The target is the BON domain of Escherichia coli osmotically-inducible protein Y: GDTATTSEIKAKLLADDIVPSRHVKVETTDGVVQLSGTVDSQAQSDRAESIAKAVDGVKSVKNDLKTK

The starting antibody Fv, with heavy (HC) and light (LC) chains each numbered sequentially: VH: EVQLLESGGGLVQPGGSLRLSCAASGFTISEYDSSWVRQAPGKGLEWVSSIMSDDDDTYYADSVKGRFTISRDNSKNTLYLQMNSLRAEDTAVYYCARELNSDSSYSDGMDVWGQGTTVTVSS VL: QAVLTQPASLSASPGASASLTCTLRSGINVGGLSIYWYQQKPGSPPQYLLRYFSESNKQQGSGVPSRFSGSKDASANAGILLISGLQSEDEADYYCMIEHRGADVFGGGTKLTVL

All structures and binding changes here are computational predictions, not experimental observations.

## Step 1: The heavy CDR3 loop

Does HC S104G + S105L + Y106P, at positions with no steady target contact, make the binder stick better? No, predicted binding stays roughly where it was. HC Leu105 now rests against target Thr38, but LC Glu99 loses its salt bridge to target Arg22, so gains and losses may cancel.

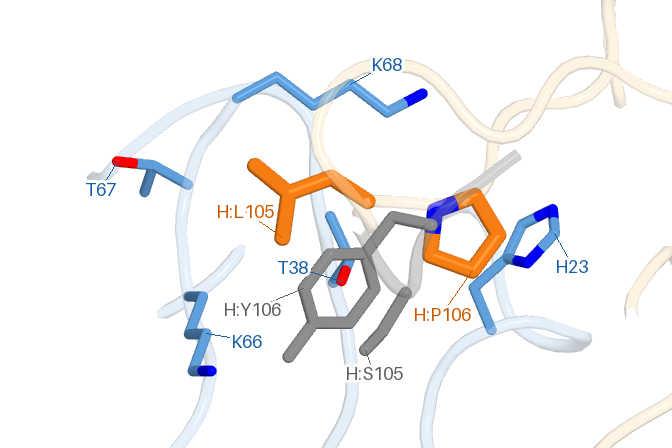
HC S105L + Y106P near target His23, Thr38 and Lys68, with the old binder overlaid on the new pose, old side chains gray, new ones orange and target residues blue. Here and below, any dashes link polar atoms that lie close in one sampled model; only those that persist from model to model count as bonds in the text.

## Step 2: Three rings

In HC Y106P with LC F53M + H100Y, the old tyrosine has no steady partner, the phenylalanine lies against target Asp40 and Ser41, and the histidine against Asp17. Does this variant bind better or worse than the incumbent? Slightly worse, by prediction. LC Tyr100 adds a hydrogen bond to Asp17, but LC Met53 only grazes its neighbors, perhaps covering them less well than a flat ring.

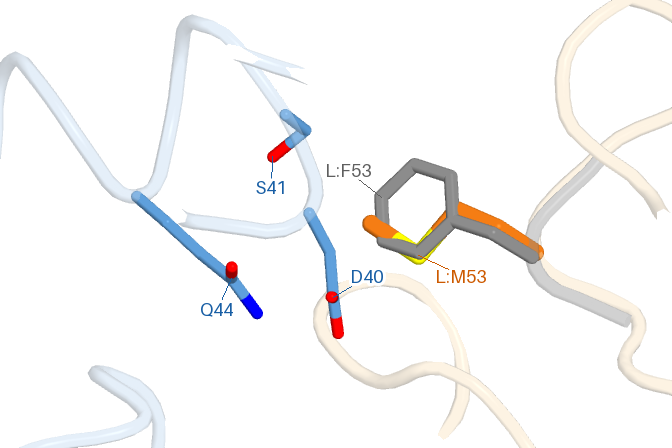
LC F53M beside target Asp40, Ser41 and Gln44.

## Step 3: A light CDR3 acid

Suppose HC Y106P and LC F53M + D104S are introduced, the last replacing a salt-bridge partner of target Arg22. What happens to binding? It is predicted to weaken. LC Ser104 hydrogen-bonds to Arg22 but cannot balance its charge, a plausible cost, though the substitution is not tested alone.

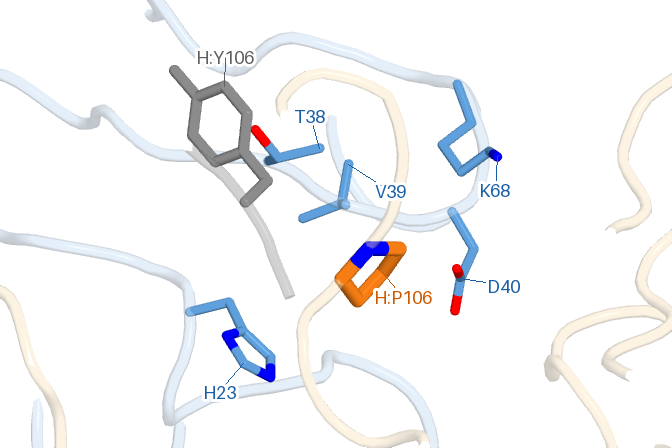
HC Y106P near target His23, Asp40 and Lys68, with the old binder overlaid on the new pose.

## Step 4: Lysines and amides

HC Met52 touches target Arg22, HC Asp108 pairs with Lys68, and LC Ser34 and Phe53 meet Asp40. Would HC M52N + D108K with LC S34K + F53Q be an upgrade? No, a predicted downgrade. HC Asn52 and LC Gln53 make hydrogen bonds, and LC Lys34 pairs with Asp40. However, HC Lys108 sits near Arg22, and repulsion may outweigh those gains.

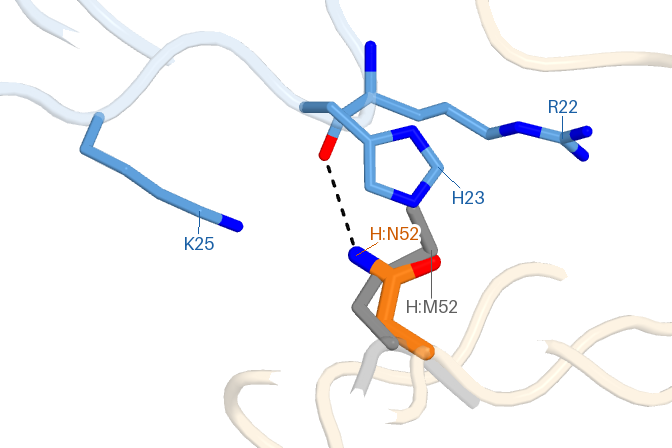
HC M52N beside target Arg22, His23 and Lys25.

## Step 5: Proline and serine

Does HC Y106P + D108S, replacing an unengaged tyrosine and the acid paired with target Lys68, improve or worsen binding? The model says it worsens it. HC Pro106 lies against target Thr38 and Lys68, while HC Ser108 makes only glancing contact. Lost salt bridges, here and between HC Asp54 and target Lys25, may contribute in this setting.

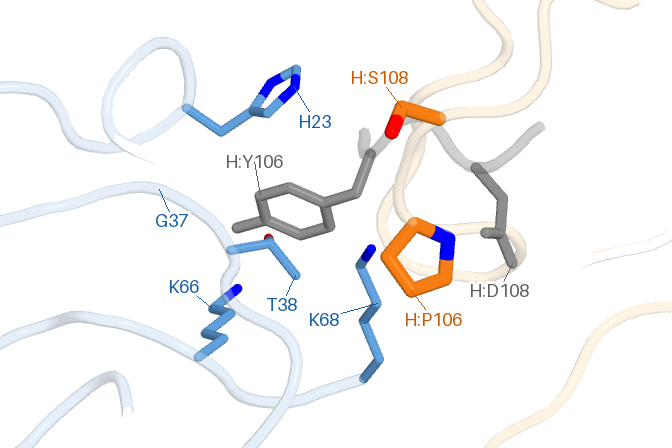
HC Y106P + D108S near target His23, Thr38 and Lys68.

## Step 6: Two heavy-chain loops

HC Asp57 brushes target Lys10, while HC Tyr106 and Ser107 lack steady partners. Is binding preserved, improved or reduced after HC D57S + Y106E + S107P? Preserved, in the prediction. None of the new residues holds a contact, which probably explains the tolerance.

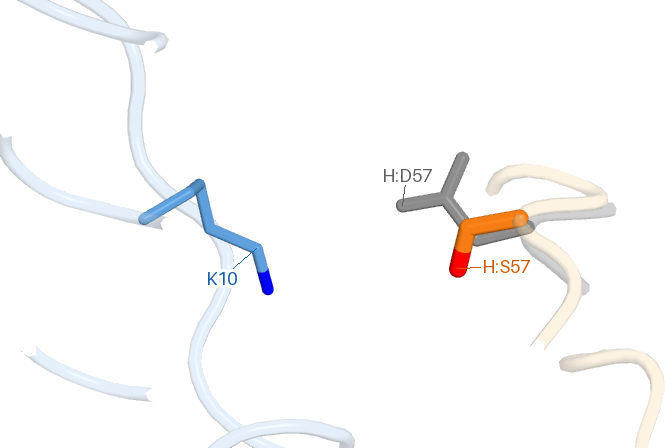
HC D57S near target Lys10.

## Step 7: Light CDR1 and CDR3

LC Tyr36 hydrogen-bonds to target Lys68, while LC Arg101 bonds to the Ala15 backbone and pairs with Asp17. Does LC Y36E + R101F tighten binding? No, predicted binding is far worse. LC Glu36 finds no partner, and LC Phe101 covers target Ala15 through Asp17 without arginine's polar bonds. Either loss could be responsible.

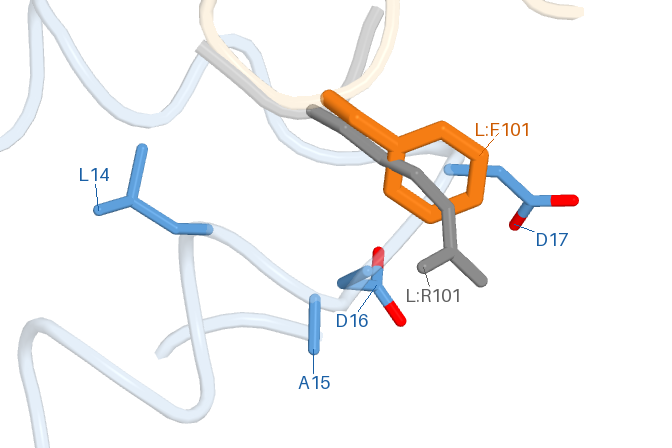
LC R101F beside target Ala15, Asp16 and Asp17.

## Step 8: Glycine in, glycine out

Consider HC L100Q + D108G with LC G32Y + F53M. The leucine has no steady contact, the aspartate pairs with target Lys68, the glycine backbone bonds to Gln44, and the phenylalanine covers Asp40 and Ser41. Better or worse than the incumbent? Worse; computed binding drops. LC Tyr32 reaches target Ile18 and Ala43, but HC Gln100 and Gly108 are unengaged and LC Met53 sits loosely. The lost contacts may outweigh the new ones.

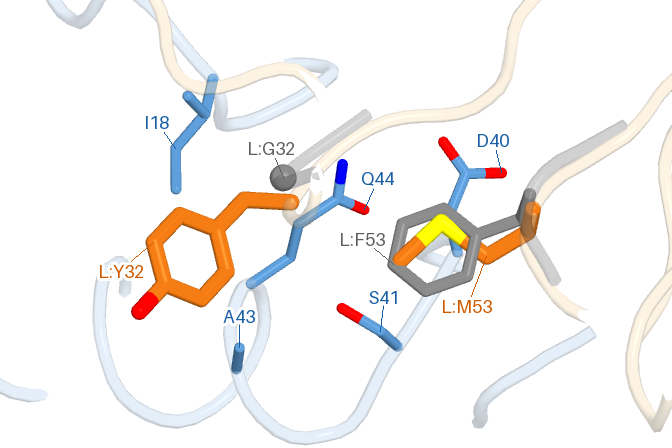
LC G32Y + F53M near target Ile18, Asp40, Ser41 and Ala43.

## Step 9: Shorter side chains

HC Met52 touches target Arg22, LC Phe53 covers Asp40 and Ser41, and LC Arg101 holds Ala15 and Asp17. What would HC M52L with LC F53T + R101N do to binding? It is expected to weaken greatly. HC Leu52 keeps its contact, but LC Thr53 and Asn101 scarcely reach the target. Both large drops so far remove LC Arg101, suggesting that its length and charge matter.

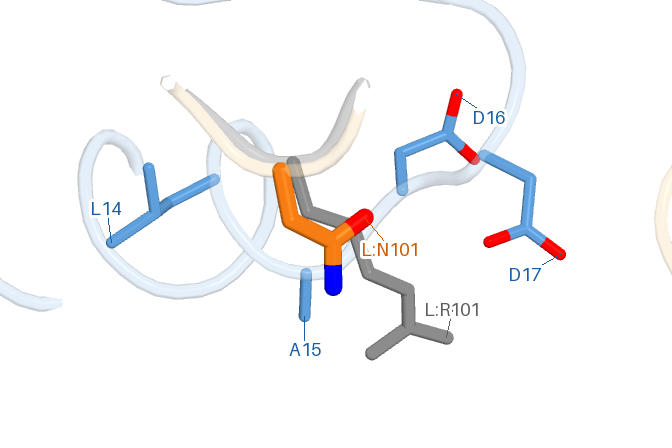
LC R101N beside target Leu14 through Asp17.

## Step 10: Three serines and a glycine

Suppose HC S53D + S105D + S107P and LC G32Y replace three unengaged serines and the glycine bonded to target Gln44. Is that an upgrade? No, the prediction is more of a wash. HC Pro107 meets target His23, Thr38 and Lys68, and LC Tyr32 meets Ile18 and Ala43. The new aspartates find no partners, and salt bridges lost elsewhere may offset the added contact.

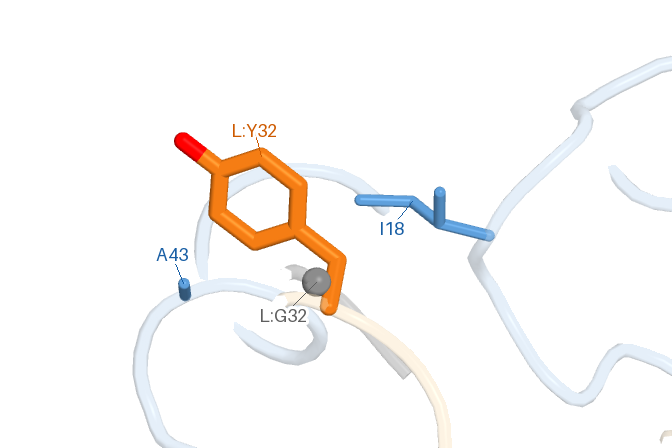
LC G32Y beside target Ile18 and Ala43.

## Step 11: A heavy CDR2 acid

HC D54S + Y106P with LC F53M + H100Y repeats step 2 and also replaces an acid paired with target Lys25. Does it improve or worsen binding? It slightly worsens modelled binding against the incumbent. HC Ser54 loses the contact, yet the result resembles step 2, so that salt bridge seems to contribute little.

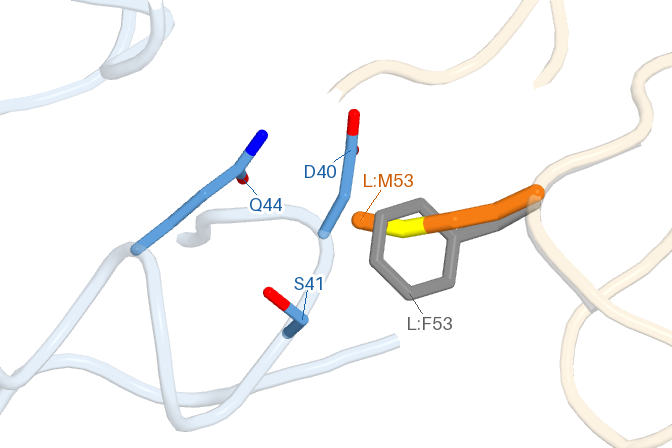
LC F53M near target Asp40, Ser41 and Gln44.

## Step 12: Two amides

HC Glu99 pairs with target Arg22, and HC Tyr106 has no steady partner. Is binding preserved, improved or reduced following HC E99Q + Y106N? It is predicted to be preserved. HC Gln99 only skims Arg22, while the HC Asn106 backbone bonds to target Lys68. LC Glu99 and Asp104 still pair with Arg22, perhaps making a third acid dispensable.

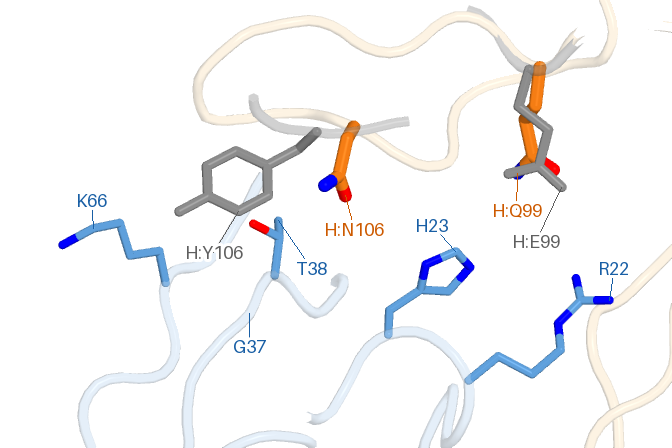
HC E99Q + Y106N near target Arg22, His23 and Thr38.

## Step 13: Both CDR3 loops

Does HC Y106Q with LC H100P, replacing the unengaged tyrosine and the histidine against target Asp17, strengthen binding? No, computed binding hardly moves. HC Gln106 stays unengaged and LC Pro100 still touches Asp17, so that contact apparently does not require histidine.

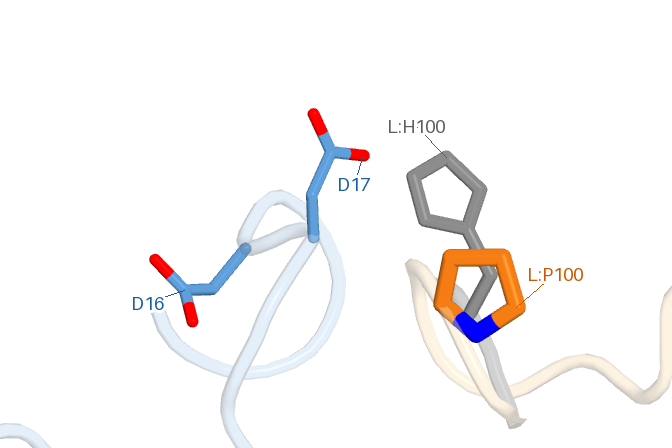
LC H100P beside target Asp16 and Asp17.

## Step 14: Leucine, proline and tyrosine

HC S105L + Y106P with LC F53Y changes two unengaged residues and the ring against target Asp40 and Ser41. Does it bind better or worse? Slightly better, by prediction, and it becomes the incumbent. HC Leu105 and Pro106 settle against target Thr38, while LC Tyr53 keeps the ring contacts and hydrogen-bonds to Ser41. The same HC pair appears in the neutral step 1, which hints at the hydroxyl without isolating it.

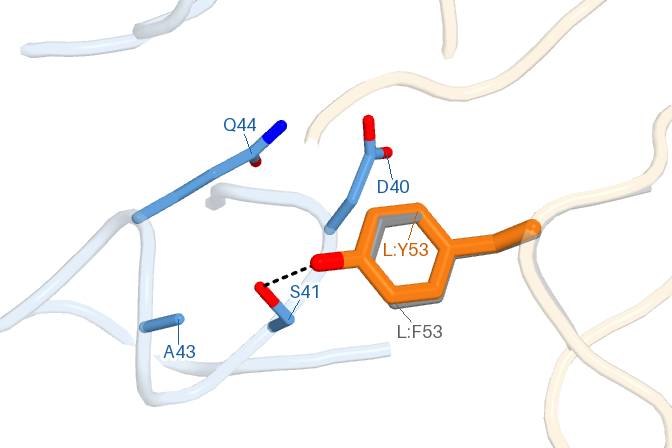
LC F53Y beside target Asp40 and Ser41.

## Step 15: An acid and a phenol

HC Ser102 has no steady contact, and LC His100 rests against target Asp17. What happens if HC S102E and LC H100Y join the incumbent? Predicted binding improves, and both carry forward. LC Tyr100 hydrogen-bonds to Asp17, and HC Glu102 just reaches target Lys68, where opposite charges may help. LC H100Y also appears in the slightly weaker steps 2 and 11, so its bond alone guarantees no gain.

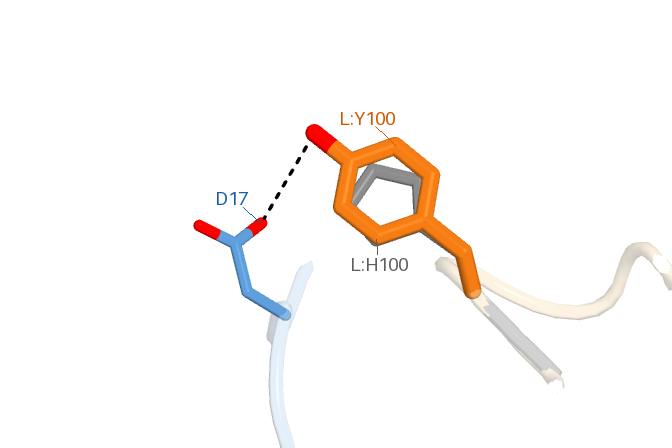
LC H100Y beside target Asp17.

## Step 16: Three acids and a leucine

In the incumbent, HC Asp54 pairs with target Lys25, HC Glu99 and Asp108 pair with Arg22, and HC Leu100 is unengaged. Would HC D54S + E99G + L100I + D108S be an upgrade? Yes, a slight predicted upgrade, and all four are kept. Of the new residues, only HC Ser108 even brushes the target. Elsewhere, HC Asp33 bonds to target His23 and HC Glu102 settles against Lys68. These contacts do not clearly explain the gain, and the contrast with step 5 suggests that HC D108S depends on context.

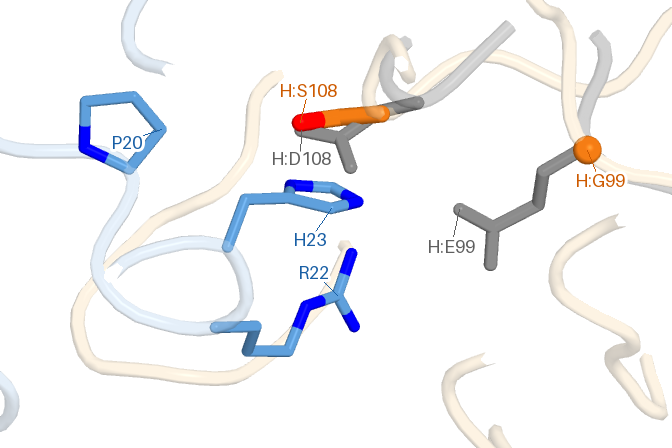
HC E99G + D108S near target Pro20, Arg22 and His23.

## What the predictions favor

The best design carries HC D54S + E99G + L100I + S102E + S105L + Y106P + D108S and LC F53Y + H100Y, and is predicted to bind far better than the start: VH: EVQLLESGGGLVQPGGSLRLSCAASGFTISEYDSSWVRQAPGKGLEWVSSIMSSDDDTYYADSVKGRFTISRDNSKNTLYLQMNSLRAEDTAVYYCARGINEDSLPSSGMDVWGQGTTVTVSS VL: QAVLTQPASLSASPGASASLTCTLRSGINVGGLSIYWYQQKPGSPPQYLLRYYSESNKQQGSGVPSRFSGSKDASANAGILLISGLQSEDEADYYCMIEYRGADVFGGGTKLTVL

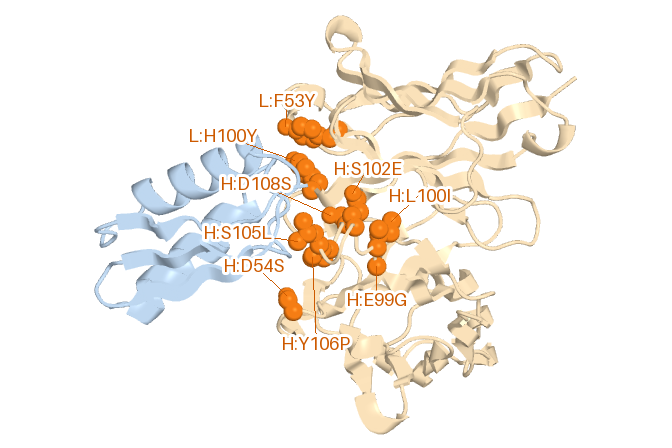
The final complex, with the target pale blue, the binder pale orange and side chains that differ from the start as orange spheres.

The predictions favor an interface carried largely by the light chain. LC Arg101 supplies a long, positive side chain for target Ala15 and Asp17, and the acids LC Glu99 and Asp104 hold target Arg22. Tyrosines at LC 53 and 100 offer both a ring and a hydrogen bond to target Ser41 and Asp17. The heavy CDR3 is more tolerant, with HC Glu102, Leu105 and Pro106 placing an acid and nonpolar surface around target Thr38, Lys66 and Lys68.

The predictions disfavor designs that replace LC Arg101, neutralize LC Asp104, remove the ring at LC 53 or put a positive charge beside target Arg22, though each lesson comes from combined substitutions. Salt bridges are not all equal here: those from HC Asp54 and Glu99 appear expendable.